# Mutating a minibinder against a Bacillota DNA topoisomerase

The starting design is a helical minibinder of 69 residues, modelled against a DNA topoisomerase sequence from Bacillota that may represent a single domain.

Target: MQDVEKASETIEKVNVPDEVSDVVCDKCGAMMVYKMGRFGKFLACPNFPECRNTKAIVEKINVPCPKCGAALIKRKTKRGKVFYGCEKYPECDFVSWDMPSGENCPKCGAIMVNKVGPRGKYVACSNKDCGYIERSVKKGTENDVEK

Starting design: SPFRERIVDAVEEALETTPAGPEQGWRLLETARASASVFAAVRDRVRRLAEEKDNPYAVEFLEHLEDLS

The two are predicted to dock like this:
Amino acid sequence: MQDVEKASETIEKVNVPDEVSDVVCDKCGAMMVYKMGRFGKFLACPNFPECRNTKAIVEKINVPCPKCGAALIKRKTKRGKVFYGCEKYPECDFVSWDMPSGENCPKCGAIMVNKVGPRGKYVACSNKDCGYIERSVKKGTENDVEK
Amino acid sequence: SPFRERIVDAVEEALETTPAGPEQGWRLLETARASASVFAAVRDRVRRLAEEKDNPYAVEFLEHLEDLS
Repeated sequence: MQDVEKASETIEKVNVPDEVSDVVCDKCGAMMVYKMGRFGKFLACPNFPECRNTKAIVEKINVPCPKCGAALIKRKTKRGKVFYGCEKYPECDFVSWDMPSGENCPKCGAIMVNKVGPRGKYVACSNKDCGYIERSVKKGTENDVEK
Repeated sequence: SPFRERIVDAVEEALETTPAGPEQGWRLLETARASASVFAAVRDRVRRLAEEKDNPYAVEFLEHLEDLS
């Protein structure tokens, strides 16, 4: 059965209530609800289609955008791969697979990023042509794999 | 085909100038879905962008394209 086809009458409208968020729609005042879209979870106004407002779900992280200084947003692709983008997109188009560490590479000046390898966490240059890796480990982050 | 090349170039340009522009990419994809060869060319170009630019937005778009096929 195509699940909700029988509910084309009244029952379908109450079968799968969307999870309500604590975000207020800035266009109509309703509490926005979580929806799953092509690019992952997002917020939508429940008054669709009369109100078509949507918002991205923002999970800010404690590291500023290395390009413009604004907040970075943790996001996921459809298949769950994590990445980080600037909150001021599209005006700032910074995006990275890895979380910036907050440092710049001493060798080439590019941003440094946090990585996870077979031996645990480490910090490396984001410039693939440079290849610099921070060998001096901070206690408790990169040391747990070598020993 | 010159038509196919123009569509592929437009998708690439949209993704390069707006890396997180999946909505614009979707509009161009609607045009491309009329032809399997155009769709394949768009997917190949997006895959190349994801590899060359290390661009999460291109990878995200590629994931959606692959799910459509």

Binder helix 4 makes most of the initial contacts. Its Pro56, Tyr57 and Val59 rest on a hydrophobic patch formed by target Phe83, Val95 and Trp97, while its acidic residues pair with target Arg75, Lys78 and Arg79. Helix 2 meets target Arg38 and Phe39, and the preceding loop reaches target Tyr89.

All structures and binding effects described here come from computation, with none measured. Mutations are always in the binder, and each mutant is built from and compared with the working design, the best so far.

## P19V/E52A

Binder Pro19 lies in a loop against target Tyr89 and Asp93, whereas Glu52 in helix 3 has no stable contact. With valine and alanine in their places, the mutant performs about as well as the starting design in silico, and neither mutation is kept. Neither new residue engages the target consistently, and binder Glu63 stops packing on target Thr77. The proline's packing appears dispensable in this pose.

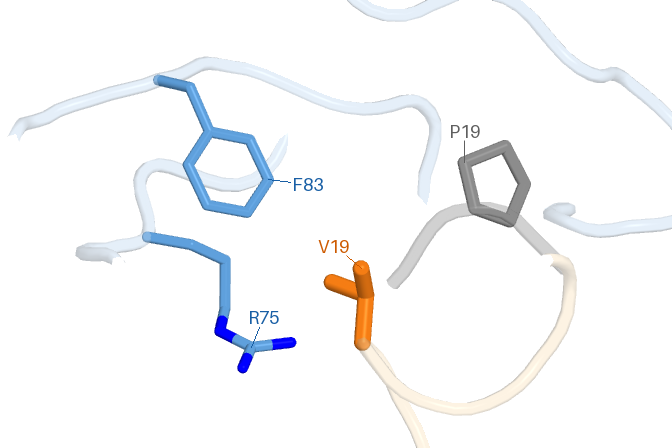
P19V near target Arg75 and Phe83, with the old binder overlaid on the new pose, the old side chain gray, the new one orange and target residues blue. Only one of the repeated predictions is pictured each time, with dashes for its possible hydrogen bonds; the discussion ignores those that don't recur across predictions.

## P56I

Pro56, in binder helix 4, sits on target Phe83, Val95 and Trp97. The isoleucine mutant outperforms the starting design in silico and becomes the working design.

Ile56 touches the same three residues, and its larger, branched side chain may fill this hydrophobic patch better. The pose also shifts, so the benefit need not be local. Binder Pro19 gains a backbone hydrogen bond to target Arg75, and Ala20 settles on target Thr54 and Lys55. Binder Asp54 loses its hydrogen bond to target Trp97, and Tyr57 leaves target Val95.

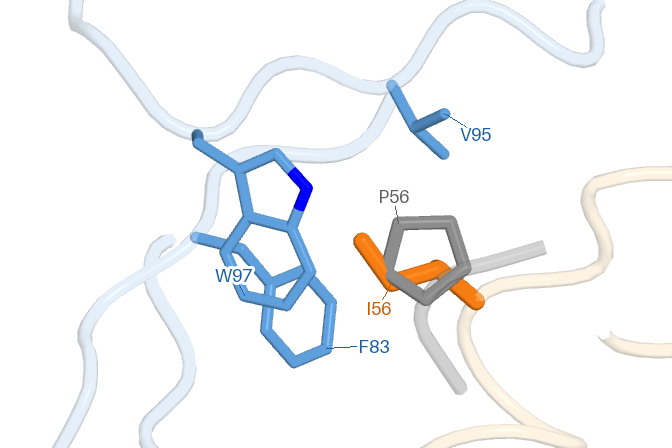
P56I with target Phe83, Val95 and Trp97, the old binder overlaid on the new pose.

## E16M/R27Y

Binder Glu16, in helix 1, only grazes target Tyr89 and Pro90. Arg27, in helix 2, lies on target Phe42 and Phe48, close to the like charge of target Lys35. In silico, the double mutant outperforms the working design by a wide margin, and both mutations carry forward.

Met16 remains peripheral, while Tyr27 packs against target Lys35, Phe42, Ala44 and Phe48. Replacing a repulsive charge with a ring suited to aromatic neighbours is a plausible explanation, although the two mutations are not separated here. Nearby, binder Glu23 trades backbone hydrogen bonds with target Arg38 and Phe39 for a salt bridge to target Arg75.

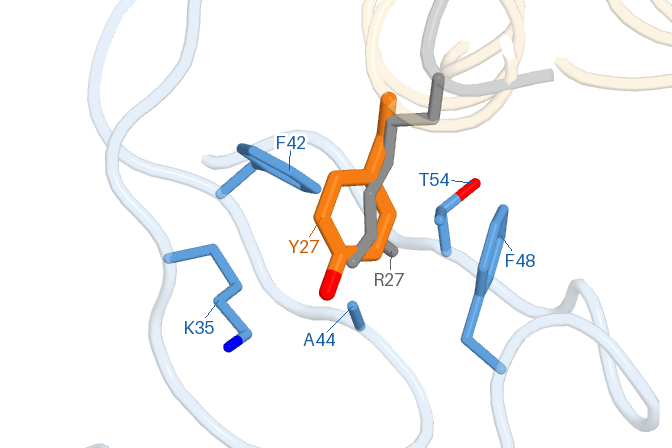
R27Y among target Lys35, Phe42, Ala44, Phe48 and Thr54.

## E63L

Glu63, in binder helix 4, hydrogen bonds to the backbone of target Lys78 and Arg79 and forms a salt bridge with the latter. Leucine here underperforms severely in silico, leaving no reliable pose. A hydrocarbon side chain can neither accept hydrogen bonds nor offset positive charge, which probably makes it a poor partner for this basic loop.

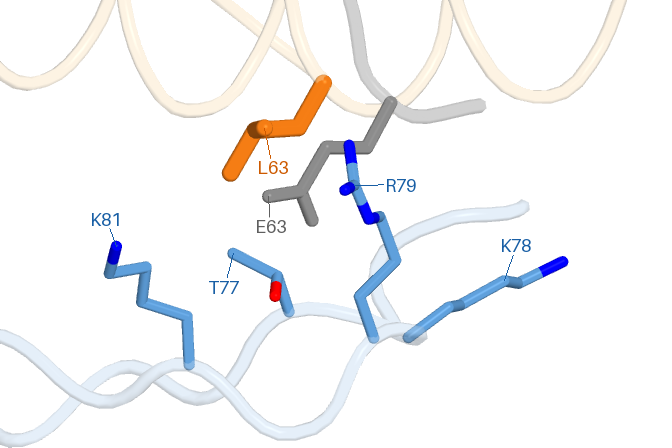
E63L beside target Thr77, Lys78, Arg79 and Lys81.

## F61R

Binder Phe61, also in helix 4, rests against target Phe39. The arginine mutant greatly underperforms in silico, and its placement on the target is uncertain. The mutation removes an aromatic pairing and brings positive charge toward an already basic surface, and either could be responsible.

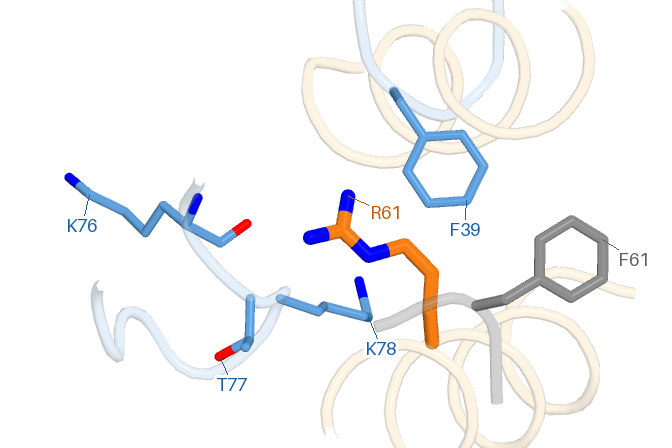
F61R overlaid on the earlier pose, with target Phe39, Lys76, Thr77 and Lys78.

## T31L/H64W

Thr31 in binder helix 2 touches target Phe48, and His64 in helix 4 contacts target Arg38, Phe39 and Lys78. Together, leucine and tryptophan underperform by a large margin in silico, and no dependable binding mode emerges. Both add bulk at the interface, so crowding is possible, but neither can be singled out.

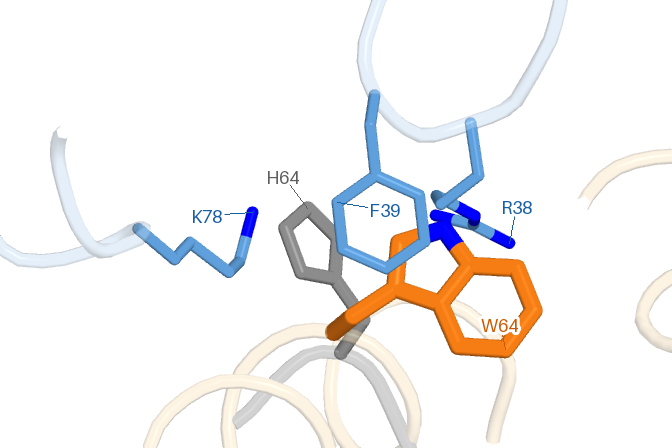
H64W overlaid on the earlier pose, with target Arg38, Phe39 and Lys78.

## Y27V

Binder Tyr27 spans target Lys35, Phe42, Ala44 and Phe48. With valine in its place, the design underperforms heavily in silico and cannot be positioned with confidence. Valine is probably too short to cover this patch, suggesting that hydrophobicity alone is insufficient.

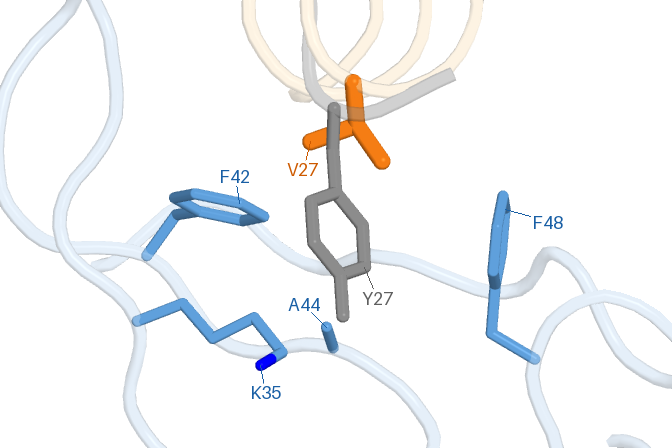
Y27V facing target Lys35, Phe42, Ala44 and Phe48.

## F61H

Histidine replaces binder Phe61, whose only target partner is Phe39. In silico the mutant underperforms sharply, with no trustworthy pose. Since both arginine and this smaller, polar ring fare badly, the position seems to need a nonpolar side chain, whether for the interface or for the binder's own fold.

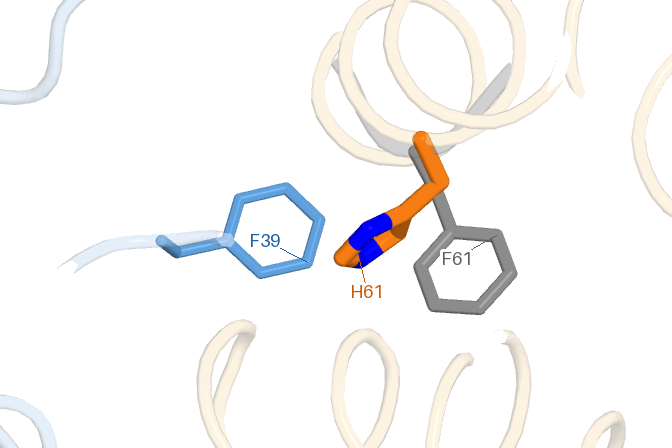
F61H overlaid on the earlier pose, next to target Phe39.

## T18I

Thr18, in the binder loop before helix 2, makes only glancing contact with target Thr54, Tyr89 and Pro90. The isoleucine mutant underperforms drastically in silico and lacks a well-defined pose. Such light contacts do not explain the result, although the threonine hydroxyl might help shape the loop.

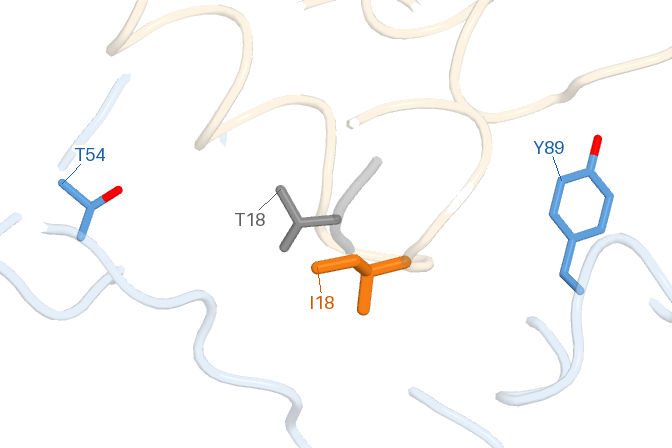
T18I near target Thr54 and Tyr89.

## M16D/Y57R

Binder Met16 brushes target Tyr89 and Pro90, while Tyr57 in helix 4 lies against target Arg75, Phe83 and Tyr89. The charged pair of replacements underperforms by a wide margin in silico, giving no credible complex. Arg57 would remove a ring from an aromatic cluster and put like charge near target Arg75, but Asp16 may also contribute.

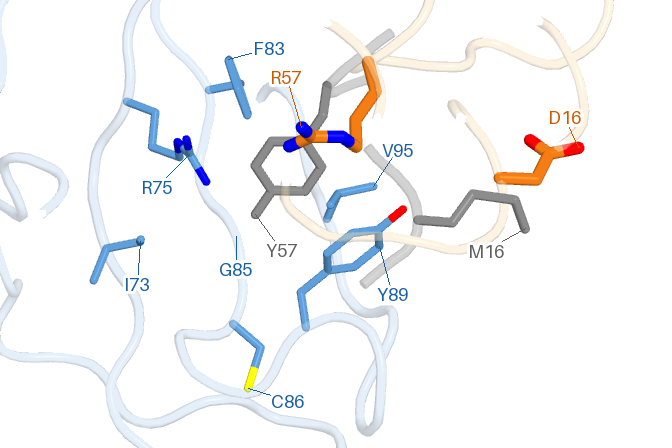
M16D/Y57R with target residues including Ile73, Arg75, Phe83, Tyr89 and Val95.

## E23R/E60V

Binder Glu23 and Glu60 both form salt bridges with target Arg75. Glu23 also packs on target Phe39, Phe42 and Ala56, and Glu60 on target Phe39, Thr77 and Phe83. The mutant strongly underperforms in silico, and its pose is unresolved. A likely cause is that target Arg75 loses both acidic partners and faces another arginine instead.

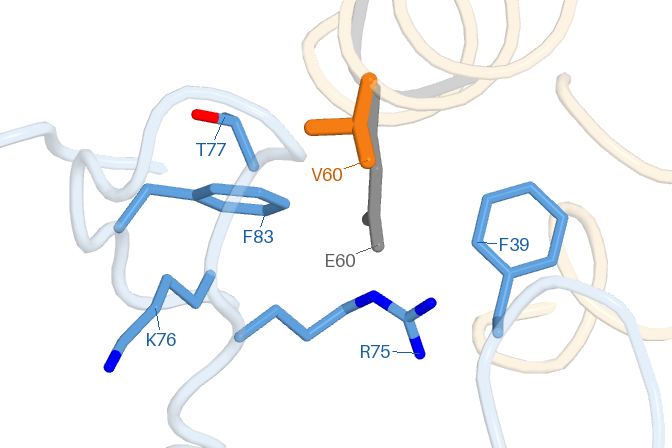
E60V overlaid on the earlier pose, with target Phe39, Arg75, Lys76, Thr77 and Phe83.

## E23R/E60M

The same two binder glutamates, which flank target Arg75, become arginine and methionine. In silico, this combination underperforms the working design by a large margin.

The binder shifts, leaving Arg23 in marginal contact with target Pro90, Glu91 and Asp93. Met60 packs on target Arg75, Phe83, Tyr89 and Val95, while binder Pro19 and Ala20 lose packing contacts. Hydrophobic packing apparently cannot replace the salt bridges, although the shared E23R mutation prevents a separate verdict on position 60.

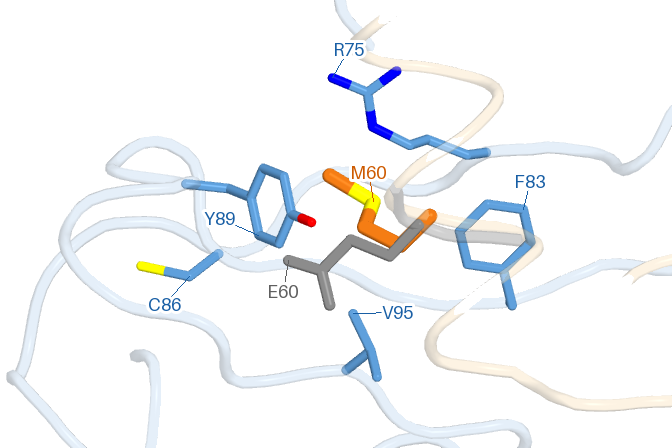
E60M with target Arg75, Phe83, Cys86, Tyr89 and Val95, the old binder overlaid on the new pose.

## Y27L

Leucine replaces the binder tyrosine that covers target Lys35, Phe42, Ala44 and Phe48. The mutant underperforms greatly in silico. Leu27 retains the two phenylalanines but misses Lys35 and Ala44, and binder Thr31 loses target Phe48. Together with the valine result, this suggests that the site rewards the reach and flat face of an aromatic ring.

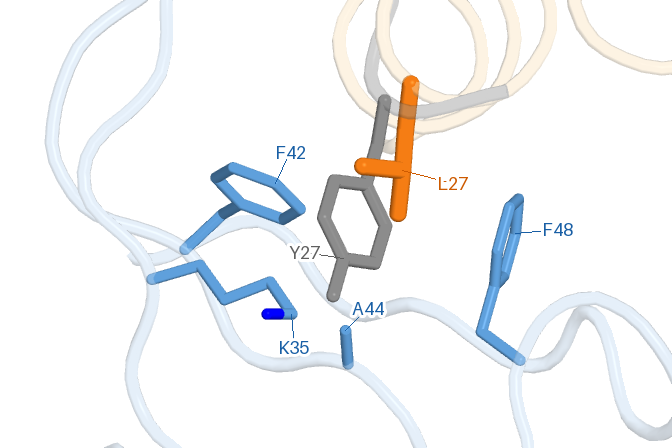
Y27L facing target Lys35, Phe42, Ala44 and Phe48.

## A20E/F61Y

Binder Ala20 nestles against target Thr54, Lys55 and Ala56, and Phe61 meets target Phe39. Substituting glutamate and tyrosine yields a mutant that underperforms severely in silico, with no reliable placement. Glutamate may be too large for the loop contact, or the tyrosine hydroxyl may be unwelcome at position 61; the pair does not distinguish these possibilities.

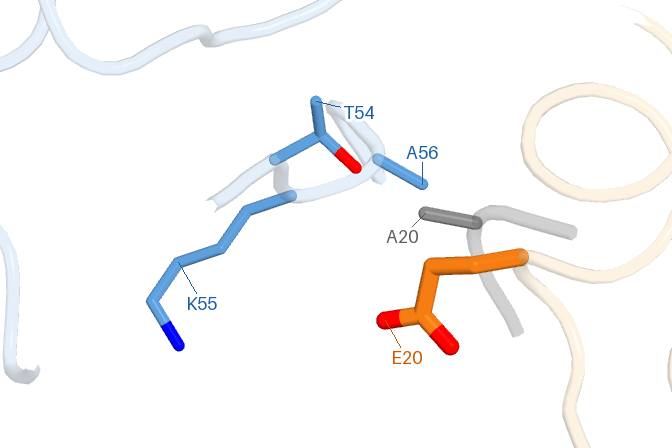
A20E beside target Thr54, Lys55 and Ala56.

## Y27L/I56V

Both binder residues are shortened: Tyr27 on the patch around target Phe42 and Phe48, and Ile56 on target Phe83, Val95 and Trp97. In silico, the result heavily underperforms the working design. Leu27 touches only Phe42, whereas Val56 keeps all three partners. Because Y27L alone already causes a large decline, the effect of valine remains unclear.

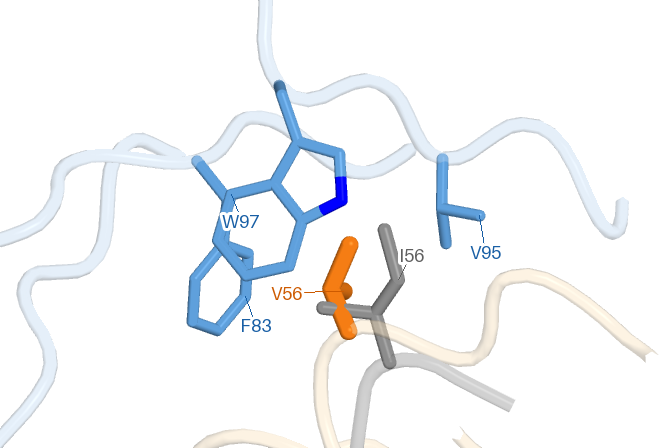
I56V against target Phe83, Val95 and Trp97.

## Q24F

Gln24, in binder helix 2, hydrogen bonds to target Thr54 and the backbone of target Arg52. The phenylalanine mutant underperforms by a wide margin in silico.

Phe24 packs on target Phe42, Phe48 and Thr54 but cannot make either hydrogen bond. Binder Tyr27 also loses target Ala44, and Ala20 loses target Thr54. Despite some new hydrogen bonds elsewhere, the ring appears to sacrifice a polar anchor and disturb its neighbours.

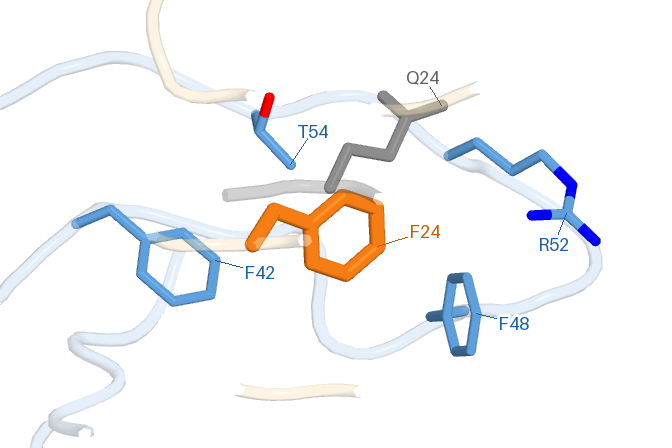
Q24F among target Phe42, Phe48, Arg52 and Thr54.

## S37D/H64E

Ser37, in binder helix 3, has no persistent target contact, while His64 lies against target Arg38, Phe39 and Lys78. This mutant outperforms the working design in silico, and both mutations are retained.

Glu64 preserves those contacts and adds salt bridges to target Arg38 and Lys78, although binder Glu63 loses its salt bridge to target Arg79. Asp37 stays clear of the target. Better charge complementarity at position 64 is the likeliest explanation, but a contribution from Asp37 cannot be excluded.

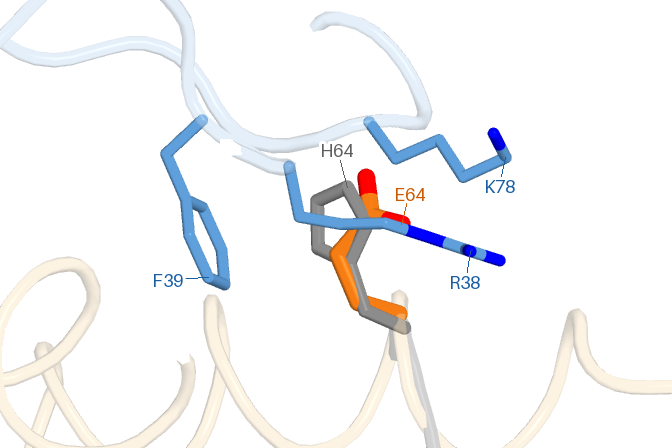
H64E with target Arg38, Phe39 and Lys78.

## The final design

The best design overall carries E16M/R27Y/S37D/P56I/H64E. It far outperforms the starting design in silico, and its interface is predicted with confidence.

Final design: SPFRERIVDAVEEALMTTPAGPEQGWYLLETARASADVFAAVRDRVRRLAEEKDNIYAVEFLEELEDLS

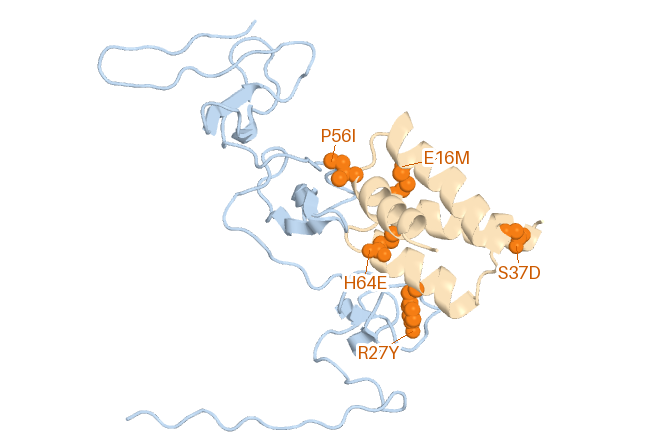
The final complex, with the target pale blue, the binder pale orange and side chains that differ from the start as orange spheres.

## What the target wants from a binder

The predictions favor covering two hydrophobic patches. At binder position 27, tyrosine spans target Lys35, Phe42, Ala44 and Phe48, where leucine and valine fall short. At position 56, isoleucine is preferred to proline against target Phe83, Val95 and Trp97, with binder Tyr57 alongside. Position 61 favors phenylalanine against target Phe39.

Around these patches, the predictions favor acidic side chains facing the target's basic residues: Glu23 and Glu60 at target Arg75, Glu63 at the backbone of target Lys78 and Arg79, and Glu64 at target Arg38 and Lys78. The evidence for positions 23, 57, 60 and 64 comes only from paired mutations. Binder Gln24 supplies hydrogen bonds to target Arg52 and Thr54, and Thr18 is preferred to isoleucine for reasons its contacts leave unexplained.

The models disfavor positive charge near the target's lysines and arginines, smaller aliphatic residues at position 27, polar replacements at position 61, and hydrophobic side chains in place of the hydrogen-bonding residues at positions 24 and 63.